# Mutating a helical minibinder against a HicA toxin

The starting design was a 74-residue helical minibinder that lay with its second and third helices against a bacterial HicA family toxin, part of a type II toxin-antitoxin system. Every structure and every change in binding described here was predicted by computation, and none was measured.

Target sequence: MHDDIVFDIMNREKLDKLRKRVEELRKKGGIGYSELESLARALGRVPSKRGKHQTWVNQTFDDLRPLSIPRHGSKDLNKYTAKDILDQLELDIEKFEELIEE

Starting design: MSPEAAEFLRLSREALAEPDPDTSFRRSKRYFFGFKRWLKENGAETPENKAALRQVRSLVLEGQRAFNEAEAAQ

Folding the sequences together gives this model.
């Protein structure tokens, strides 16, 4: 078996770790681009350029809304923007959990 | 289901009826995460309330699909 096709399959343990990471980030005083990028990649999102702006699209589920993560150099994101991005990434987790429950 | 769970479900259905896709999705997210928080904070995770939360989850995920379909139709 070529493990590269299936070894990134989400399971409950990985999803629980990612959910814990989302909660840790919600409690931080500041959230940077790289922290959100790392989480997006772990949930199977890859960068995609459409027009002027890069978005992050989930490779597993094509019905998930593309995600914009603003980059402001080393500055933390606006807190409302960060919360909205975390909400959307948590919805990725919910989508994976729905699939596993089936 | 508790009256509060029924209200979250009603609000989630109303959010999907909102014609502006960004407003619809924003409200759907708010009700889903609000319902999750309410259940945890009030120790109200009964089987019936969890079933209602799964319905609200399906509604917010449908909102994402509907938004993507509307954009693709542009």
């Amino acid at each position: 078996m070529h493990d590269d096709i299936v070894f990134d399959i989400m399971n409950r343990e990985k999803l629980d770790k990612l959910r814990k990471r989302v909660e840790e980030l919600r409690k931080k005083g500041g959230i940077g681009y790289s922290e959100l990028e790392s989480l997006a990649r772990a949930l199977g999102r890859v960068p995609s350029k459409r027009g002027k702006h890069q978005t992050w699209v989930n490779q597993t589920f094509d019905d998930l809304r593309p995600l914009s993560i603003p980059r402001h150099g080393s500055k933390d994101l606006n807190k409302y923007t960060a919360k909205d991005i975390l909400d959307q990434l948590e919805l990725d987790i919910e989508k994976f959990e729905e699939l596993i429950e089936e | 289901m508790s009256p509060e769970a029924a209200e979250f479900l009603r609000l989630s259905r109303e959010a999907l009826a909102e014609p502006d896709p960004d407003t619809s999705f924003r409200r759907s997210k708010r009700y889903f995460f609000g319902f999750k928080r309410w259940l945890k904070e009030n120790g109200a995770e009964t089987p019936e309330n969890k079933a209602a939360l799964r319905q609200v989850r399906s509604l917010v995920l449908e909102g994402q699909r509907a938004f993507n379909e509307a954009e693709a139709a542009q």

The binder's Phe25, Phe32, Phe33 and Val60 gathered around Leu91 on a target helix. Along that helix ran the acidic Asp84, Glu90, Glu94 and Glu101, which were met by the binder's Lys29, Lys36 and Arg57. The end of binder helix 3 reached a target loop spanning Asp62 to Pro66.

Each variant was made from the best design at that point, called the parent sequence, and compared with it.

## Helix 2 beside the target's Asp84

The first variant changed binder Lys29 to Ile. The lysine had formed a salt bridge with target Asp84 and rested against target Leu91. The variant was predicted to bind more weakly, and it could not be placed reliably on the target. Isoleucine is nonpolar and shorter than lysine, so losing the charge pair was a likely cause.

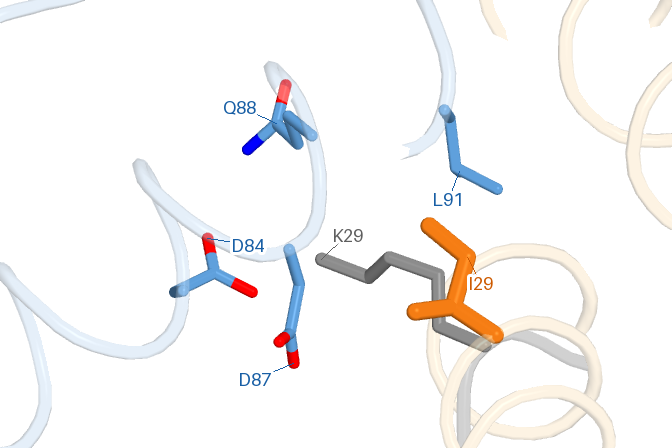
Lys29 to Ile, overlaid on the parent's pose, with the old side chain in gray, the new one in orange, and target Asp84, Asp87, Gln88 and Leu91 in blue. The close-ups each come from a single predicted structure, whose polar contacts are dashed; only those that persist from model to model count as bonds in the text.

## Helix 3 at the target loop

Binder Asn68, which hydrogen-bonded to the backbone of target Asp63, was changed to Ala. This variant was far inferior by the score, and its docking was uncertain. A methyl side chain cannot make a hydrogen bond, which may have left the end of helix 3 untethered.

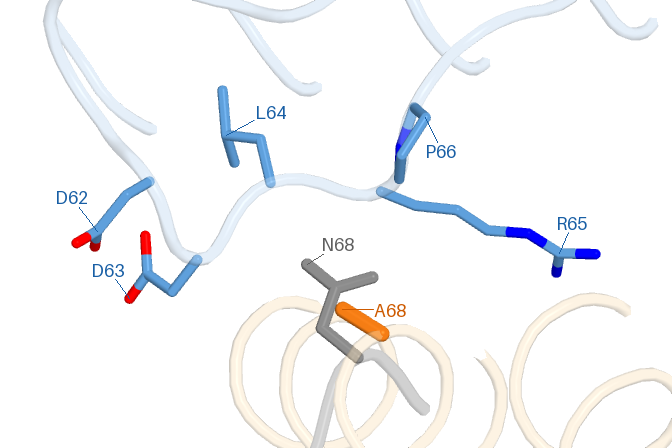
Asn68 to Ala, overlaid on the parent's pose beside the target loop from Asp62 to Pro66.

The next variant combined Gln64 to Glu with Asn68 to Val. Alongside the asparagine's bond to the loop, binder Gln64 had touched target Leu64 and hydrogen-bonded to the backbone of target Arg65. The result was expected to be a much weaker binder, with no dependable pose. Neither new side chain normally donates a hydrogen bond to a backbone carbonyl, a plausible problem, though their effects could not be separated.

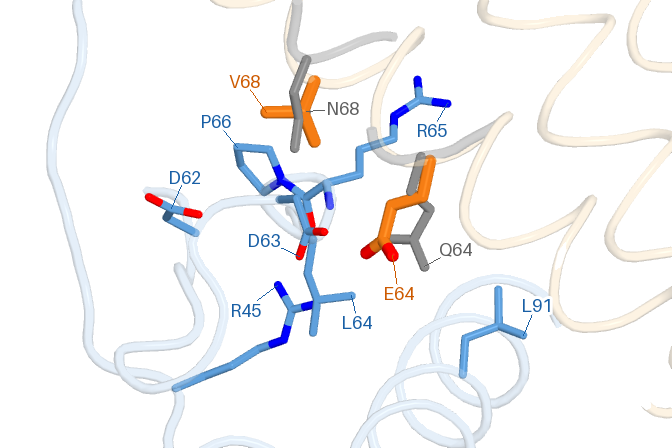
Gln64 to Glu and Asn68 to Val, overlaid on the parent's pose near target Asp63, Leu64 and Arg65.

## Helix 2 at the target's glutamates

Binder Lys36 formed salt bridges with target Glu90 and Glu94, while sitting near the like charge of target Arg19. With Lys36 changed to His, predicted binding was much weaker and no clear arrangement emerged. Histidine is shorter and mostly neutral, so any relief from repulsion probably failed to repay the lost attraction.

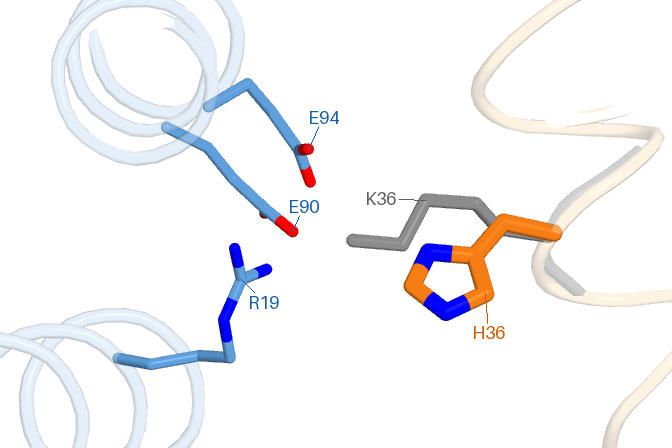
Lys36 to His, overlaid on the parent's pose with target Arg19, Glu90 and Glu94.

## Helix 1, behind the interface

Ser12 to Thr altered a binder residue with no consistent target contact. The variant was superior by the score and became the parent sequence.

Thr12 also stayed out of the interface, but hydrogen bonds appeared elsewhere. The backbone of binder Pro21 bonded to target Arg65, the backbones of binder Arg65 and target Asp63 paired, and binder Asn68 reached the backbone of target Asp62. The added methyl group may have adjusted helix packing, but the contacts do not show how.

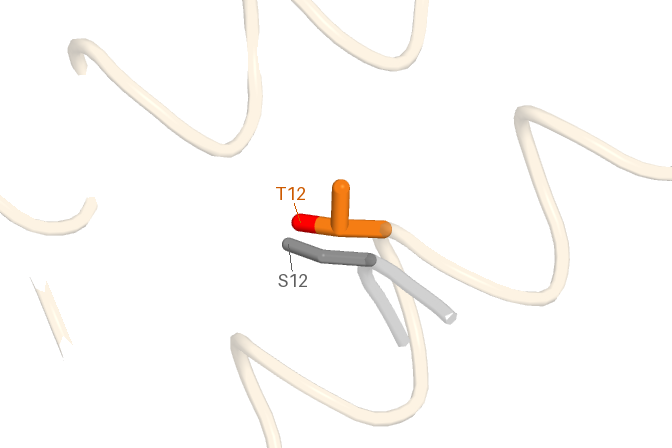
Ser12 to Thr, with no target residue near enough to draw.

## Helices 2 and 3 along the target helix

Phe25 to Tyr came together with Leu53 to Tyr. Binder Phe25 had lain against target Arg65, Gln88 and Leu91, whereas Leu53, on helix 3, had no lasting target contact. This variant was predicted to bind much more tightly, and both mutations were carried forward with Thr12.

Tyr53 hydrogen-bonded to target Glu94, and Tyr25 kept only the contact with target Arg65. Binder Gln64 gained a hydrogen bond to target Gln88, and binder Glu71 paired with target Arg65. That arginine lost its links to binder Pro21 and Asp22, and the bridge from binder Lys29 to target Asp84 also went. Tyrosine's hydroxyl plausibly suits these polar surroundings, but this variant alone could not divide the credit.

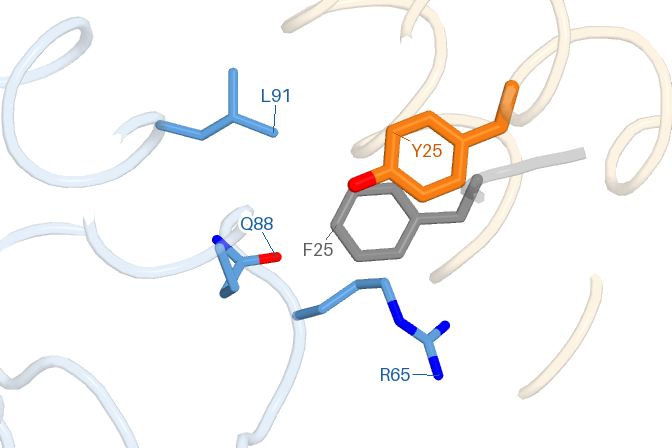
Phe25 to Tyr, with target Arg65, Gln88 and Leu91.

On binder helix 3, Arg57 to Leu was paired with Leu61 to Arg. Arg57 had stretched along target Glu94 and Glu98 and formed salt bridges with Glu94 and Glu101, while Leu61 had touched target Leu91 and Lys95. The pair proved far inferior by the score and gave no trustworthy pose. Either removing a positive charge from the glutamates or adding one beside a leucine and a lysine could have been responsible.

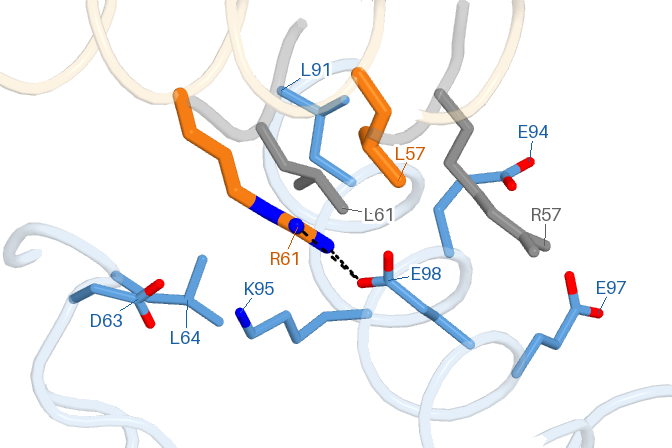
Arg57 to Leu and Leu61 to Arg, near target Leu91, Glu94, Lys95 and Glu98.

Binder Val60 only grazed target Leu91 in the parent sequence. Changing Val60 to Leu gave what was expected to be a much weaker binder. The leucine did settle against Leu91, and salt bridges formed from binder Asp22, Lys29 and Arg65 to target Arg65, Asp84 and Asp63, respectively. However, binder Phe33 lost target Leu91, binder Arg57 lost target Glu101, and binder Gln64 lost target Leu64. The extra bulk seems to have displaced its neighbors, so a closer local contact came at a wider cost.

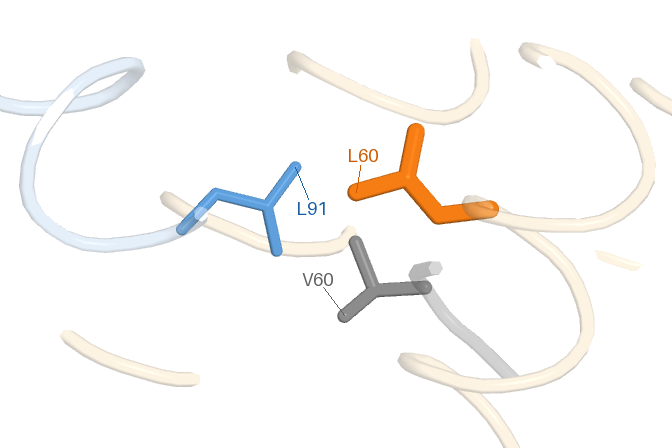
Val60 to Leu, beside target Leu91.

Phe35 to Leu changed a residue on binder helix 2 that made no regular contact with the target. Predicted binding was essentially unchanged, and the parent sequence was kept. Leu35 did not engage the target either, and one hydrophobic side chain apparently served about as well as the other.

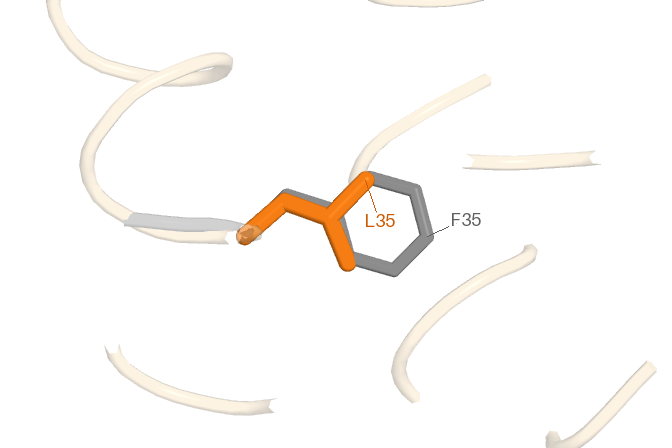
Phe35 to Leu, with no target residue within drawing range.

Next, binder Leu61 went to Asp, replacing the side chain that leaned on target Leu91 and Lys95. The variant was predicted to bind far more weakly, and its position on the target was unresolved. Although aspartate could in principle pair with the lysine, it probably sacrificed nonpolar contact and put a charge where water was scarce.

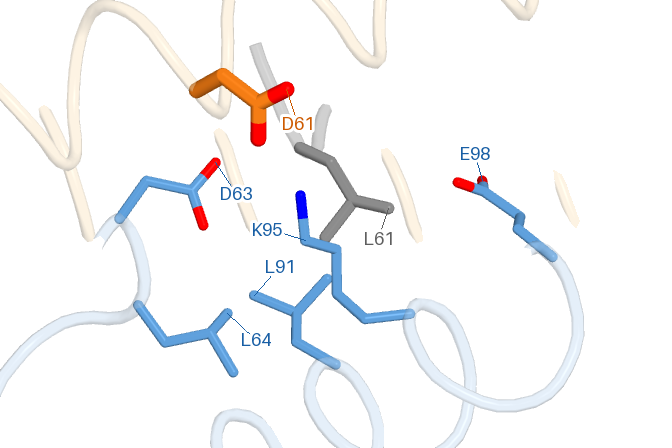
Leu61 to Asp, among target Asp63, Leu64, Leu91, Lys95 and Glu98.

Another variant changed the same Leu61 to Val, along with Glu71 to Arg. Binder Glu71 had held a salt bridge with target Arg65. By the score the combination was far inferior, and no reliable complex was obtained. Valine has less reach than leucine, and the new arginine would face a like charge, so either mutation might account for the drop.

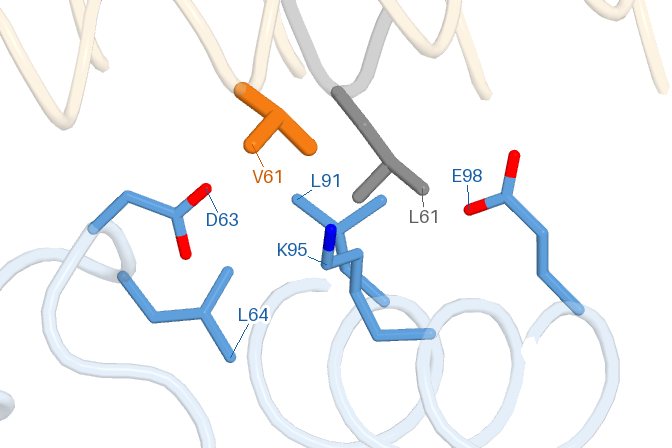
Leu61 to Val, with target Leu64, Leu91 and Lys95 among the surrounding residues.

Arg57 to Ala trimmed the binder side chain that spanned target Glu94, Glu98 and Glu101. Much weaker binding was predicted. Ala57 still touched target Glu94, as binder Leu61 now did, and binder Ser58 hydrogen-bonded to target Glu98. Binder Lys36, however, lost its bridge to target Glu94 and traded proximity to target Arg19 for target Arg26, while binder Tyr25 left target Arg65. Arg57 may therefore have helped align the interface as well as supplying charge.

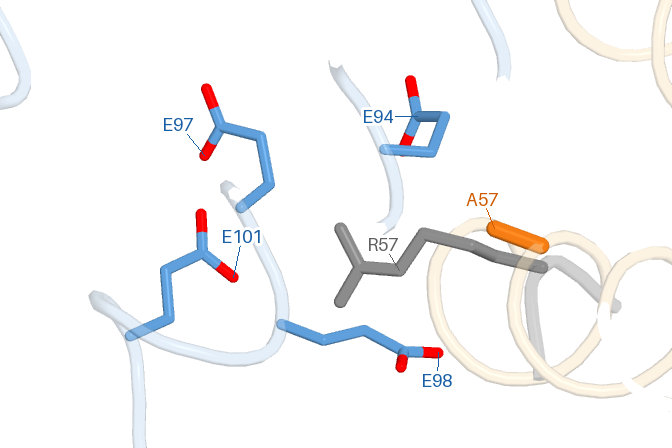
Arg57 to Ala, facing target Glu94, Glu97, Glu98 and Glu101.

Binder Arg57 was then changed to Val, opposite the same glutamates. This too was expected to be a far weaker binder, and it lacked a well-defined pose. Together with the alanine result, that suggested the site needs length and positive charge, which small nonpolar residues cannot supply.

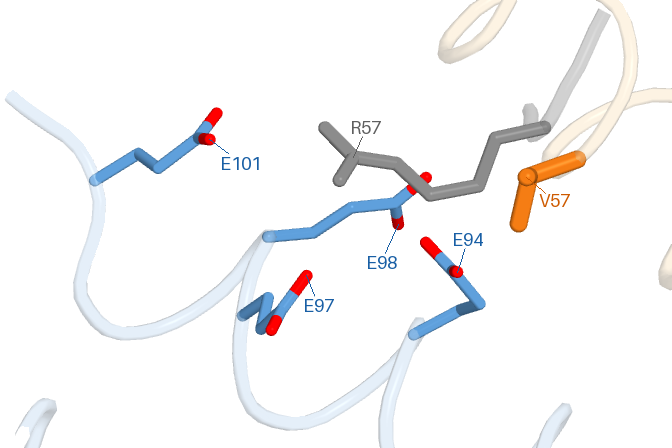
Arg57 to Val, opposite target Glu94, Glu97, Glu98 and Glu101.

Lys36 to Tyr replaced the binder lysine that bridged target Glu90 and Glu94 near target Arg19. The variant came out far inferior by the score, with its placement in doubt. Like histidine, tyrosine offers a ring in place of a flexible, charged chain, which again pointed to the salt bridges as the likely loss.

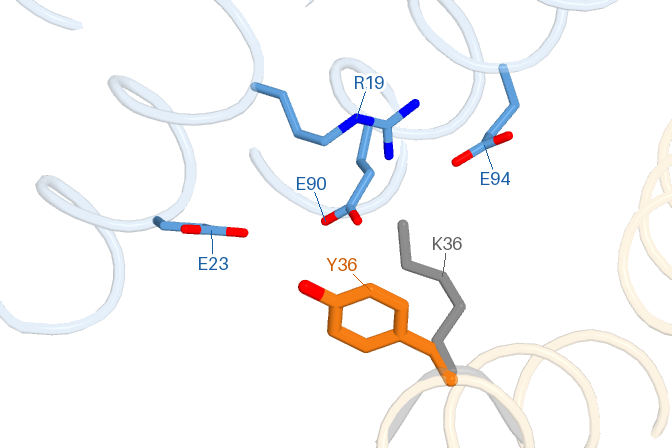
Lys36 to Tyr, overlaid on the parent's pose with target Arg19, Glu23, Glu90 and Glu94.

Tyr25 to Phe removed the hydroxyl from the binder ring resting on target Arg65, leaving Tyr53 in place. The variant was predicted to bind more weakly. Phe25 touched target Arg65 and Leu91, and binder Asn68 bonded to the backbone of target Asp62. Meanwhile, target Arg65 lost its bridge to binder Glu71 and sat near the like charge of binder Lys29. This reversal showed that Tyr25 contributed in its own right, perhaps by helping to position the target's arginine.

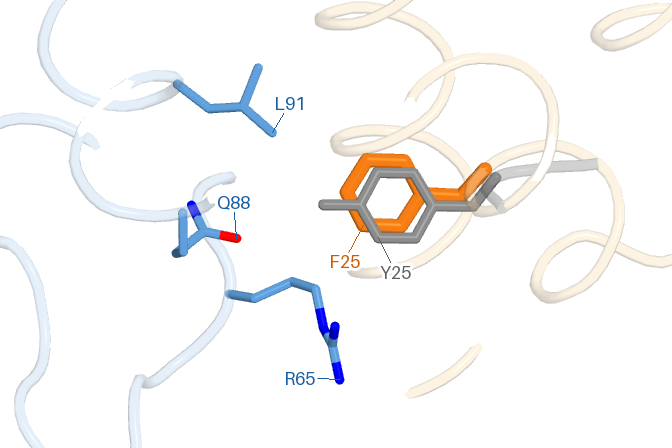
Tyr25 to Phe, beside target Arg65, Gln88 and Leu91.

Binder Leu61, still in contact with target Leu91 and Lys95, was changed to Phe. Tighter binding was predicted, and Phe61 joined Thr12, Tyr25 and Tyr53 in the parent sequence.

The ring kept the leucine's partners and added target Asp63, Leu64 and Glu94. Binder Pro21 and Asp22 regained their links to target Arg65, and binder Tyr25 hydrogen-bonded to target Gln88. The links from binder Asn68 to target Asp63 and from binder Glu71 to target Arg65 were lost. A large nonpolar ring probably filled the space between the target's loop and helix better than the smaller or charged residues tried here.

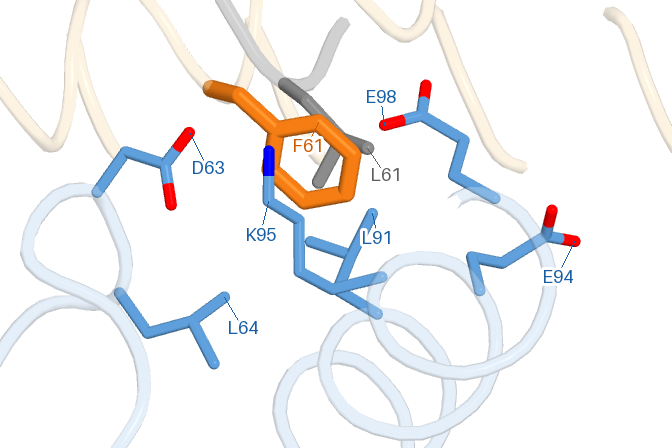
Leu61 to Phe, with target Asp63, Leu64, Leu91, Glu94, Lys95 and Glu98.

## Across the target helix and loop

Phe33 to Lys was combined with Arg65 to Glu. Binder Phe33 had covered target Asp87, Glu90 and Leu91, and the binder's Arg65 had formed salt bridges with target Asp62 and Asp63. The variant was expected to be a much weaker binder and could not be docked with confidence. Lysine would offer Leu91 less nonpolar surface, and glutamate would repel the loop's aspartates, but neither was tested alone.

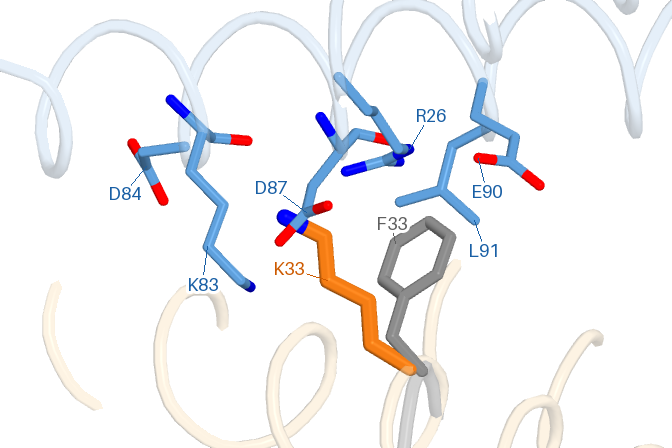
Phe33 to Lys, overlaid on the parent's pose near target Asp87, Glu90 and Leu91.

Arg26 to Asn came with Asn68 to Phe. Binder Arg26 had only brushed target Asp84, while Asn68 now hydrogen-bonded to the backbone of target Asp62 and Leu64. The result was far inferior by the score. Asn26 had no persistent target contact, and Phe68 lay against target Arg65. Binder Pro21 lost its bond to that arginine, binder Tyr25 its packing against target Gln88, and binder Lys29 its bond to the backbone of target Asp84. Losing the amide at position 68 would fit the earlier results there, though Asn26 may have contributed.

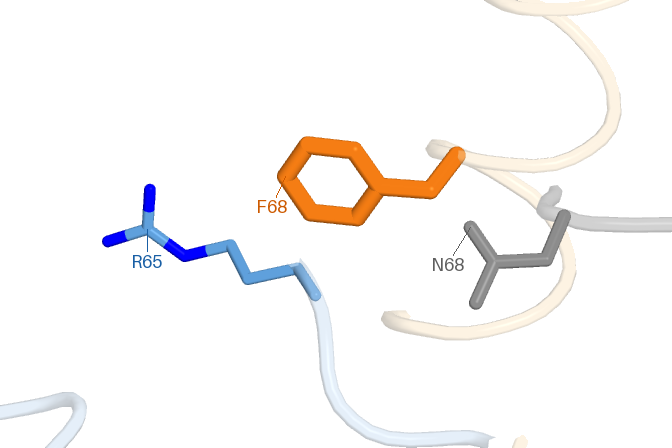
Asn68 to Phe beside target Arg65, with the parent binder overlaid on the variant's pose.

## The whole interface

The best design carried Ser12 to Thr, Phe25 to Tyr, Leu53 to Tyr and Leu61 to Phe. It was predicted to bind much more tightly than the starting design, and its interface was modelled with confidence.

Final design: MSPEAAEFLRLTREALAEPDPDTSYRRSKRYFFGFKRWLKENGAETPENKAAYRQVRSLVFEGQRAFNEAEAAQ

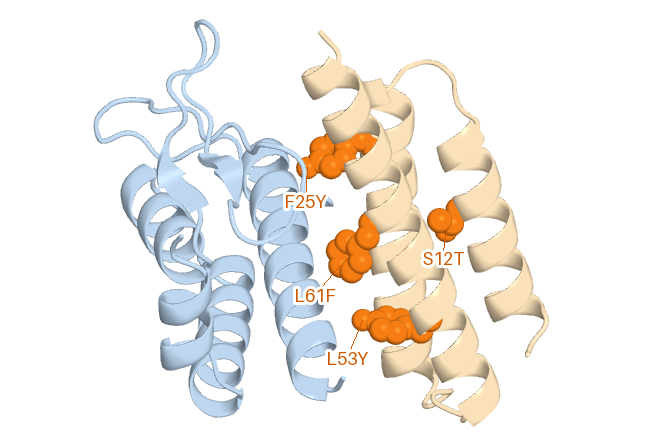
The final complex, with the target in pale blue, the binder in pale orange and the side chains that differ from the start as orange spheres.

The predictions favored a closely fitted nonpolar center around target Leu91, built from binder Phe32, Phe33, Val60 and Phe61. The preferred size depended on the position: an aromatic ring suited 61, whereas even leucine appeared too large at 60.

Around that center, they favored long, positive side chains facing the target's acids. The clearest cases were binder Lys36 and Arg57, followed by Lys29, with less direct evidence for binder Arg65. Tyrosine was preferred to phenylalanine at binder position 25, and Tyr53 offered a hydrogen bond to target Glu94, although its effect was never isolated. At the target loop, the favored designs kept the amides of binder Gln64 and especially Asn68 for bonding to the backbone.

By these predictions, the changes to avoid are neutral replacements for the salt-bridging lysines and Arg57, a charge at position 61, extra bulk at position 60, and side chains at position 68 that cannot hydrogen-bond to the loop.